# Variants of a minibinder against ARR-2

The target is the rifampin ADP-ribosylating transferase ARR-2 from Nocardioides.

Target sequence: MGARTPVTYDHHDHVPGPYLHGTRVELSPGDELVAGCSSNFQEGRVSNHLYFTTLESTAAWGAQLATALAGREGRGHVYVVEPTGPFEDDPNVTDKRFPGNPTESYRTRHPLRVLHEVDDWQEHPPEALQAMLESLAKLREQGLDVIED

Starting binder sequence: RLLALAEQAVEALRTEFEVEWEPDPEAPPDTVEPEASDEDLRTATVTVGRRRARLVRRPGLPPLTGAQSRRLVAQNLGGLAQLLRALQHGDPAQ

In silico complex, binder last:
Amino acid sequence: MGARTPVTYDHHDHVPGPYLHGTRVELSPGDELVAGCSSNFQEGRVSNHLYFTTLESTAAWGAQLATALAGREGRGHVYVVEPTGPFEDDPNVTDKRFPGNPTESYRTRHPLRVLHEVDDWQEHPPEALQAMLESLAKLREQGLDVIED
Amino acid sequence: RLLALAEQAVEALRTEFEVEWEPDPEAPPDTVEPEASDEDLRTATVTVGRRRARLVRRPGLPPLTGAQSRRLVAQNLGGLAQLLRALQHGDPAQ
């Protein structure tokens, strides 16, 4: 039996934590992340969801790539977070696109509360990071650098 | 298309694998049989939508099982998704 139970807003309590969020931003316990709070975009591109994962390697990508895209040095941060409402599978990386949810990626319309930082997470090596940035460039050249949000 | 993200995740492995996409995806519907054998440590198959790619581990690199190779594709998929989110939406920190 390879079938998994989909995670939906009506049925998500079968996904155990801890839940992780990688970011370039230094946060404190008790902080809340809120969807749609990007005041720096002139294009009005506002995220409808917050994304999180139960895999450290996926969260590490979030931390490292967000930092690199911002032109900042350092590896970013990984936090343990608590979803404050229902959540669902990230449709960009589950099911028909890639069987199952191998990156264990989820999204929510509700705030994520920061519990504490994970300090001992494993970085992806520099050559892997470079390969990801080159892949982004190829997607952008094809007009395919879009996610379903 | 969302499939392009997964296809690029496979393409990102060209640093460690030779990647050969199958030329004709008119085969019958993919009966999902993930690469079941760990005995073929130099070659793996990955399916993305209706397309299949054969990954051949480059000489001089440690061999990987088919499951390990597919896990690398999954990691790249997650990385690309995170990269696109960061590019399009910024960091929603408070």
């Amino acid at each position: 039996m390879g079938a998994r139970t989909p995670v939906t807003y009506d049925h998500h309590d079968h996904v155990p934590g801890p839940y992780l969020h990688g970011t370039r931003v230094e946060l404190s316990p008790g902080d809340e992340l809120v969807a749609g709070c990007s005041s720096n975009f002139q294009e009005g591109r506002v995220s409808n969801h917050l994304y999180f994962t139960t895999l450290e390697s996926t969260a590490a990508w979030g931390a490292q790539l967000a930092t690199a895209l911002a032109g900042r040095e350092g590896r970013g941060h990984v936090y343990v977070v608590e979803p404050t409402g229902p959540f669902e599978d990230d449709p960009n990386v589950t099911d028909k696109r890639f069987p199952g949810n191998p990156t264990e990626s989820y999204r929510t319309r509700h705030p994520l509360r920061v519990l504490h930082e994970v300090d001992d997470w494993q970085e992806h090596p520099p050559e892997a990071l470079q390969a990801m940035l080159e892949s982004l460039a190829k997607l952008r050249e094809q007009g395919l650098d879009v996610i379903e949000d | 298309r969302l499939l392009a993200l997964a296809e690029q995740a496979v393409e990102a492995l060209r640093t460690e694998f030779e990647v050969e996409w199958e030329p004709d995806p008119e085969a019958p519907p993919d009966t999902v049989e993930p690469e079941a054998s760990d005995e073929d440590l130099r070659t793996a198959t990955v399916t993305v939508g209706r397309r299949r790619a054969r990954l051949v581990r480059r000489p001089g690199l440690p061999p990987l099982t088919g499951a390990q190779s597919r896990r690398l594709v999954a990691q790249n998929l997650g990385g690309l998704a995170q990269l696109l989110r960061a590019l399009q939406h910024g960091d929603p920190a408070q």

Every structure and change in binding described here is computed, not measured.

## 1. H89->L

Binder H89, on helix 2, lies against target S47 and D149. As a result of H89->L, a great deal of predicted affinity is gained, and this variant becomes the incumbent, the design to beat.

Leucine keeps both neighbours, and binder Q82 picks up a hydrogen bond to the backbone of target T58. Leucine may be cheaper to bury than a polar ring, and it generally suits a helix better.

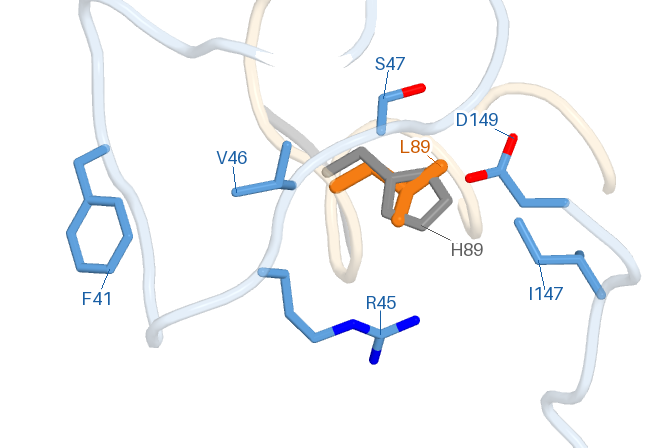
H89->L beside target S47, I147 and D149, with the old side chain gray, the new one orange and target residues blue. The close-ups each come from a single predicted structure, whose polar contacts are dashed; the discussion ignores those that don't recur across predictions.

## 2. N76->R

Binder N76, earlier on helix 2, touches target M132. The N76->R variant's affinity is estimated to be far lower than the incumbent's, and it is set aside.

The binder can no longer be placed reliably, so there are no contacts to explain why arginine does poorly in this particular sequence.

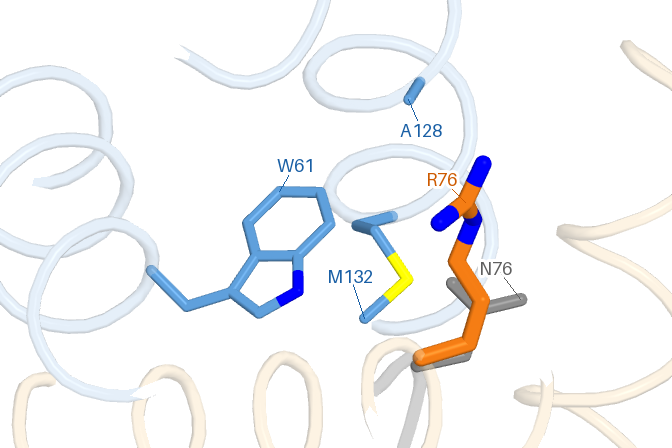
N76->R with target W61, A128 and M132.

## 3. Q8->W + Q82->V

Here Q8->W + Q82->V is examined. Binder Q8, on helix 1, hydrogen-bonds to target S135 and rests against K138 and L139, while binder Q82, on helix 2, bonds to the target backbone at T58 and G62. Predicted binding is sharply diminished, and the incumbent stays.

The modelled complex is too uncertain to read. Neither replacement can reproduce an amide's hydrogen bonding, a plausible cost, but I cannot divide the blame between them.

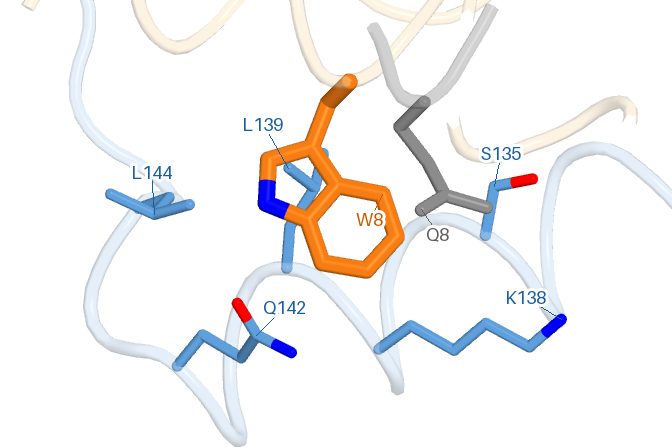
Q8->W with target S135, K138 and L139.

## 4. N76->R + Q82->H

These swaps replace binder N76, against target M132, and binder Q82, bonded to the backbone of target T58 and G62. Together they greatly decrease the computed affinity, and the pair is dropped.

Again no dependable arrangement emerges. N76->R alone is already very costly on this incumbent, so we learn little about the histidine.

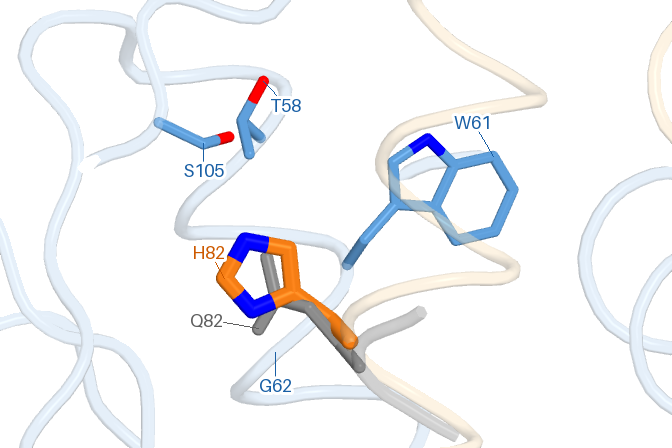
Q82->H with target T58, W61 and G62.

## 5. P92->L

Binder P92 sits in the loop after helix 2, against target L50. With P92->L, much of the predicted affinity is lost, so proline stays.

Leucine only grazes target L33 and S39. Farther away, binder Q82 loses its bonds to the target backbone, and binder L84 leaves target L136. Proline's rigid ring probably shapes the tail in a way that also helps seat the helix.

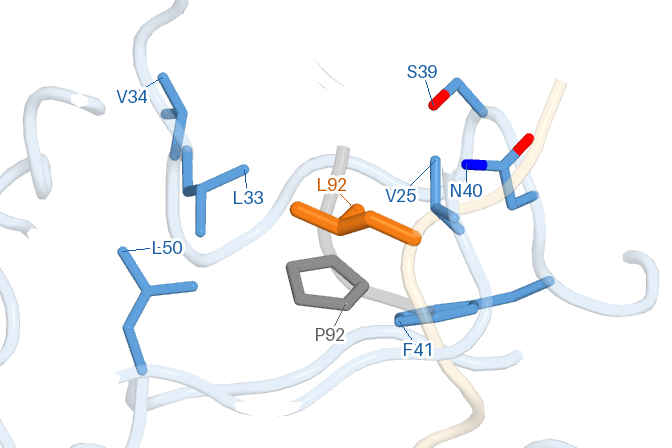
P92->L with target L33, S39 and L50.

## 6. G78->A

Binder G78, within helix 2, scarcely reaches target V93 and T103. The G78->A variant's affinity is estimated to be higher than the incumbent's, and it takes over.

The new methyl group fits against target T58 and T103. Nearby contacts shift: binder L77 gains target T103, while binder V73 leaves target F98 and binder Q82 loses its bond to target T58. Alanine likely fills a small gap while steadying the helix.

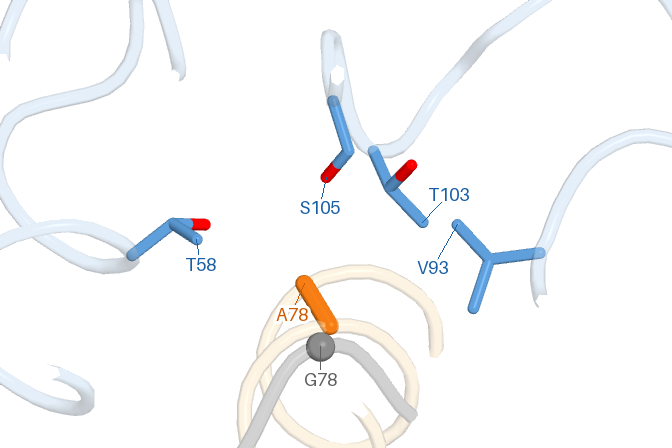
G78->A with target T58, V93 and T103.

## 7. L84->E

Next is L84->E, at a helix 2 position that contacts target D145 and I147. Modelled binding is greatly diminished, and leucine is retained.

There is no trustworthy structure to inspect. My inference is that a carboxylate is unwelcome beside the target's acidic D145 and nonpolar I147.

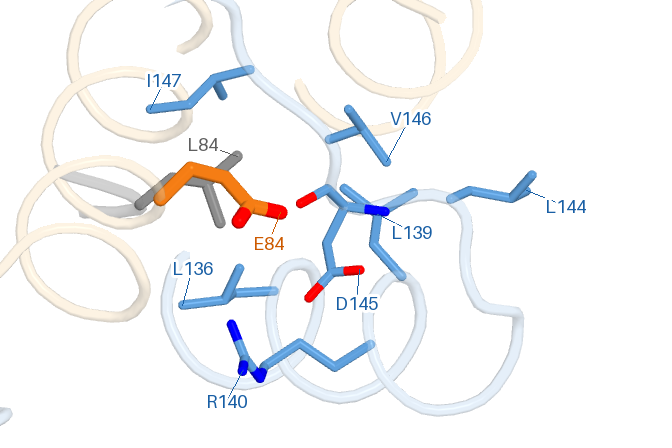
L84->E with target L136, D145 and I147.

## 8. Q75->D + Q88->L

On helix 2, binder Q75 hydrogen-bonds to target S57 and, through its backbone, to W61. Binder Q88 touches target V146, bonds to the backbone of target I147 and uses its own backbone to bond to target R45. The Q75->D + Q88->L change leaves predicted affinity about the same, so the incumbent holds.

Binder D75 keeps the old hydrogen bonds and adds one from its side chain to target W61, while binder L88 lies against target V146 and I147. The bonds of binder Q88 are gone, as is the side-chain bond from binder Q8 to target S135, so gains and losses may cancel.

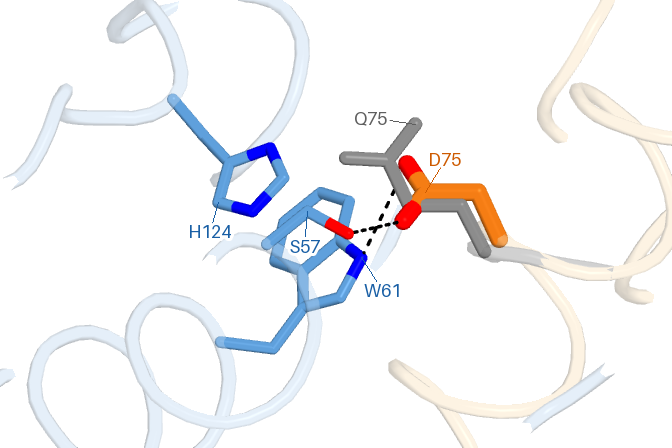
Q75->D with target S57, W61 and H124.

## 9. A12->W

Binder A12, on helix 1, meets target A131. As a result of A12->W, computed affinity falls steeply, and the swap is discarded.

Tryptophan reaches target M132 and S135, but binder Q8 stops hydrogen-bonding to that serine, and binder Q75 loses its bond to target S57. The bulky ring probably wedges the binder away from its former seat.

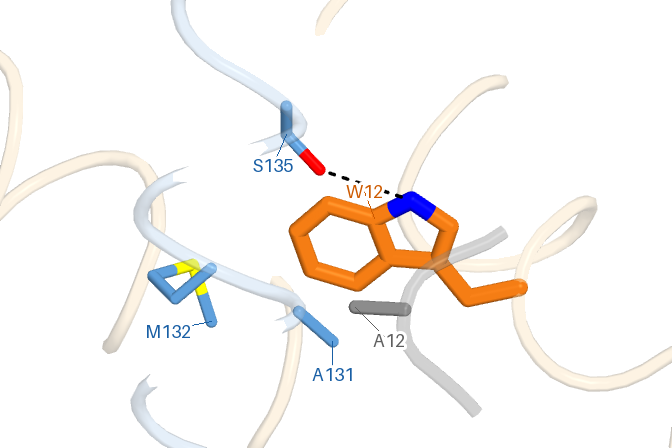
A12->W with target A131, M132 and S135.

## 10. Q88->L + L89->H

Binder Q88 contacts target R45, V146 and I147, and binder L89 contacts target S47 and D149. The Q88->L + L89->H variant's affinity is estimated to be far below that of the incumbent, which remains.

The binder's placement is uncertain. Since this reverses the swap in variant 1, histidine is the likelier culprit, though the pair does not isolate it.

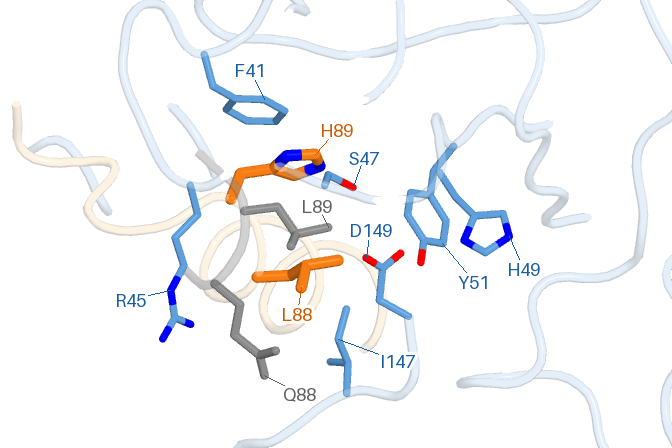
Q88->L + L89->H with target R45, S47, I147 and D149.

## 11. Q75->D + N76->R

Here the adjacent swaps Q75->D + N76->R are examined. Binder Q75 bonds to target S57 and W61, and binder N76 touches target M132. Predicted binding is enhanced, and both swaps enter the incumbent.

Binder D75 hydrogen-bonds to target S57 and W61, and binder R76 lies against target W61 and M132, surfaces that can suit arginine's long chain and flat cationic tip. Compare variants 2 and 4: the aspartate may now balance arginine's charge, or binder A78, absent then, may alter how the helix sits. These variants cannot separate the two ideas.

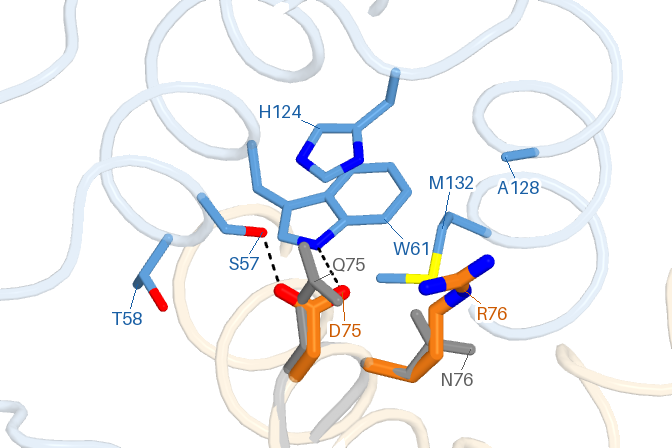
Q75->D + N76->R with target S57, W61 and M132.

## 12. A74->V

Binder A74, on helix 2, rests on target P102. The A74->V change does not appreciably alter predicted affinity and is not carried forward.

Valine keeps target P102 and adds T103, and binder V32 meets target F98. Perhaps the cost of a beta-branched residue in a helix offsets the extra packing.

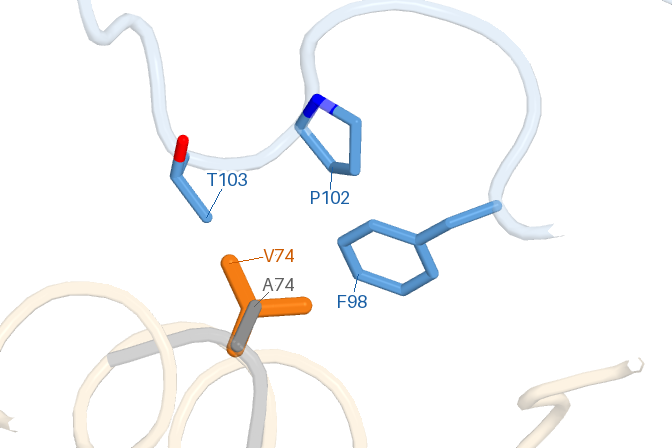
A74->V with target F98, P102 and T103.

## 13. L83->G + Q88->L

Binder L83, on helix 2, nestles among target L65, L69, M132, L133 and L136. Binder Q88 now touches target I147 and bonds to the backbone of D145. As a result of L83->G + Q88->L, predicted affinity is gained, giving a new incumbent.

Glycine hardly reaches the hydrophobic patch, while binder L88 covers target V146 and I147. Elsewhere, binder D30 meets target R97, and binder V32 pairs backbone to backbone with that arginine and touches target F98. Removing a well-packed leucine would normally hurt. It may let the binder settle differently here, but neither swap can be credited alone.

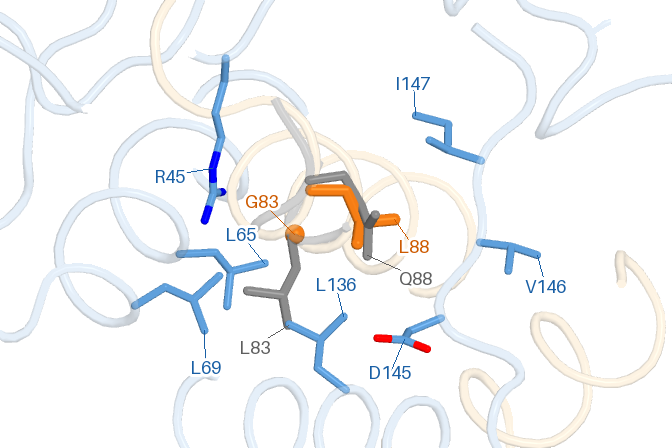
L83->G + Q88->L with target L65, L69, L136, V146 and I147.

## 14. L77->F + G83->S

On helix 2, binder L77 leans on target F98, and binder G83 just brushes target L65, L69 and L136. The L77->F + G83->S variant's affinity is estimated to be much lower than the incumbent's, and neither swap is kept.

Phenylalanine contacts target V93 and F98, and serine meets target L65. However, binder V32 loses its backbone bond to target R97, and binder Q82 and L87 leave target T58 and L69, respectively. Added bulk at either position could be disturbing the fit.

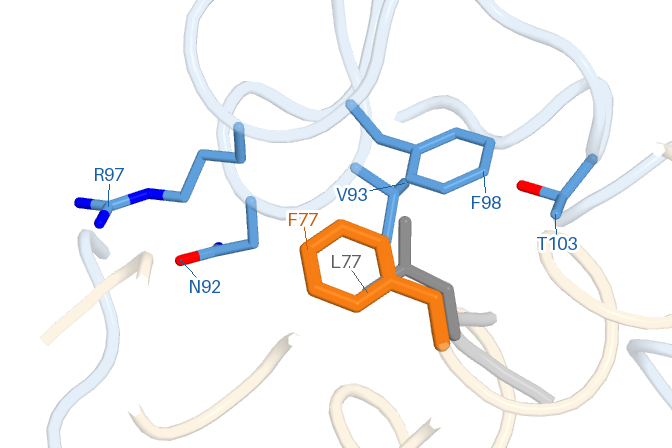
L77->F with target V93, R97 and F98.

## 15. L5->F + A93->R

Here L5->F + A93->R is examined. Binder L5, on helix 1, skims target N92, V93 and L139. Binder A93, in the tail, pairs with the backbone of target V34 and touches C37 and S38. Predicted binding is essentially unaffected, and the incumbent stands.

Phenylalanine settles against target V93. Arginine trades target C37 and S38 for V25 but keeps the backbone bond, which may be why it is tolerated.

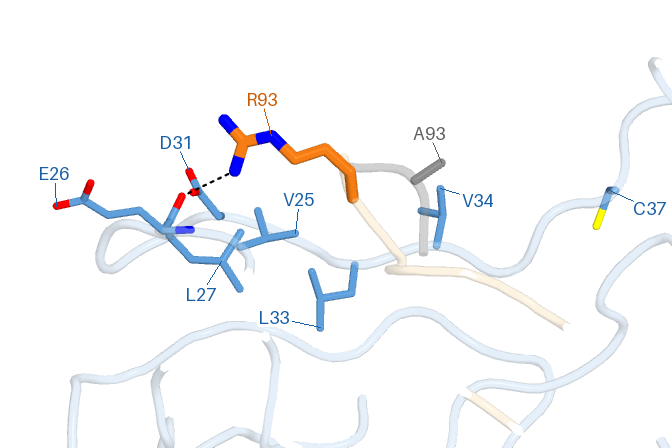
A93->R with target V25, V34 and C37.

## What the predictions favor

The best design is variant 13, which carries Q75->D + N76->R + G78->A + L83->G + Q88->L + L89 from H89->L. It is predicted to bind far better than the start, with a confidently modelled interface.

Final binder sequence: RLLALAEQAVEALRTEFEVEWEPDPEAPPDTVEPEASDEDLRTATVTVGRRRARLVRRPGLPPLTGAQSRRLVADRLAGLAQGLRALLLGDPAQ

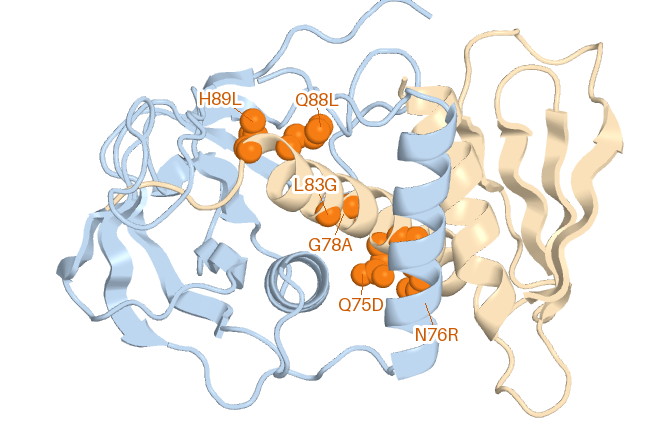
The final complex, with the target pale blue, the binder pale orange and side chains that differ from the start as orange spheres.

Binder helix 2 carries most of the interface. Single swaps favor leucine at binder 89, against target S47 and D149, alanine at binder 78, against target T58 and T103, and leucine over glutamate at binder 84, beside target D145. Binder L77, L80 and L87 add nonpolar packing, though none is tested alone.

Other preferences come as pairs. The predictions favor binder D75 with R76 around target W61, and binder G83 with L88, the leucine facing target V146 and I147. Outside this helix, they favor small alanine at binder 12 and rigid proline at 92. Binder Q8 and Q82 seem worth keeping, although both are replaced only in combinations.

The binder changes to avoid are tryptophan at 12, an acid at 84, histidine at 89, leucine at 92, R76 without the accompanying D75 and A78, and F77 together with S83. Larger side chains at binder 5, 74 and 93 make new contacts without a clear predicted gain, so added bulk alone is a poor guide to what this target favors.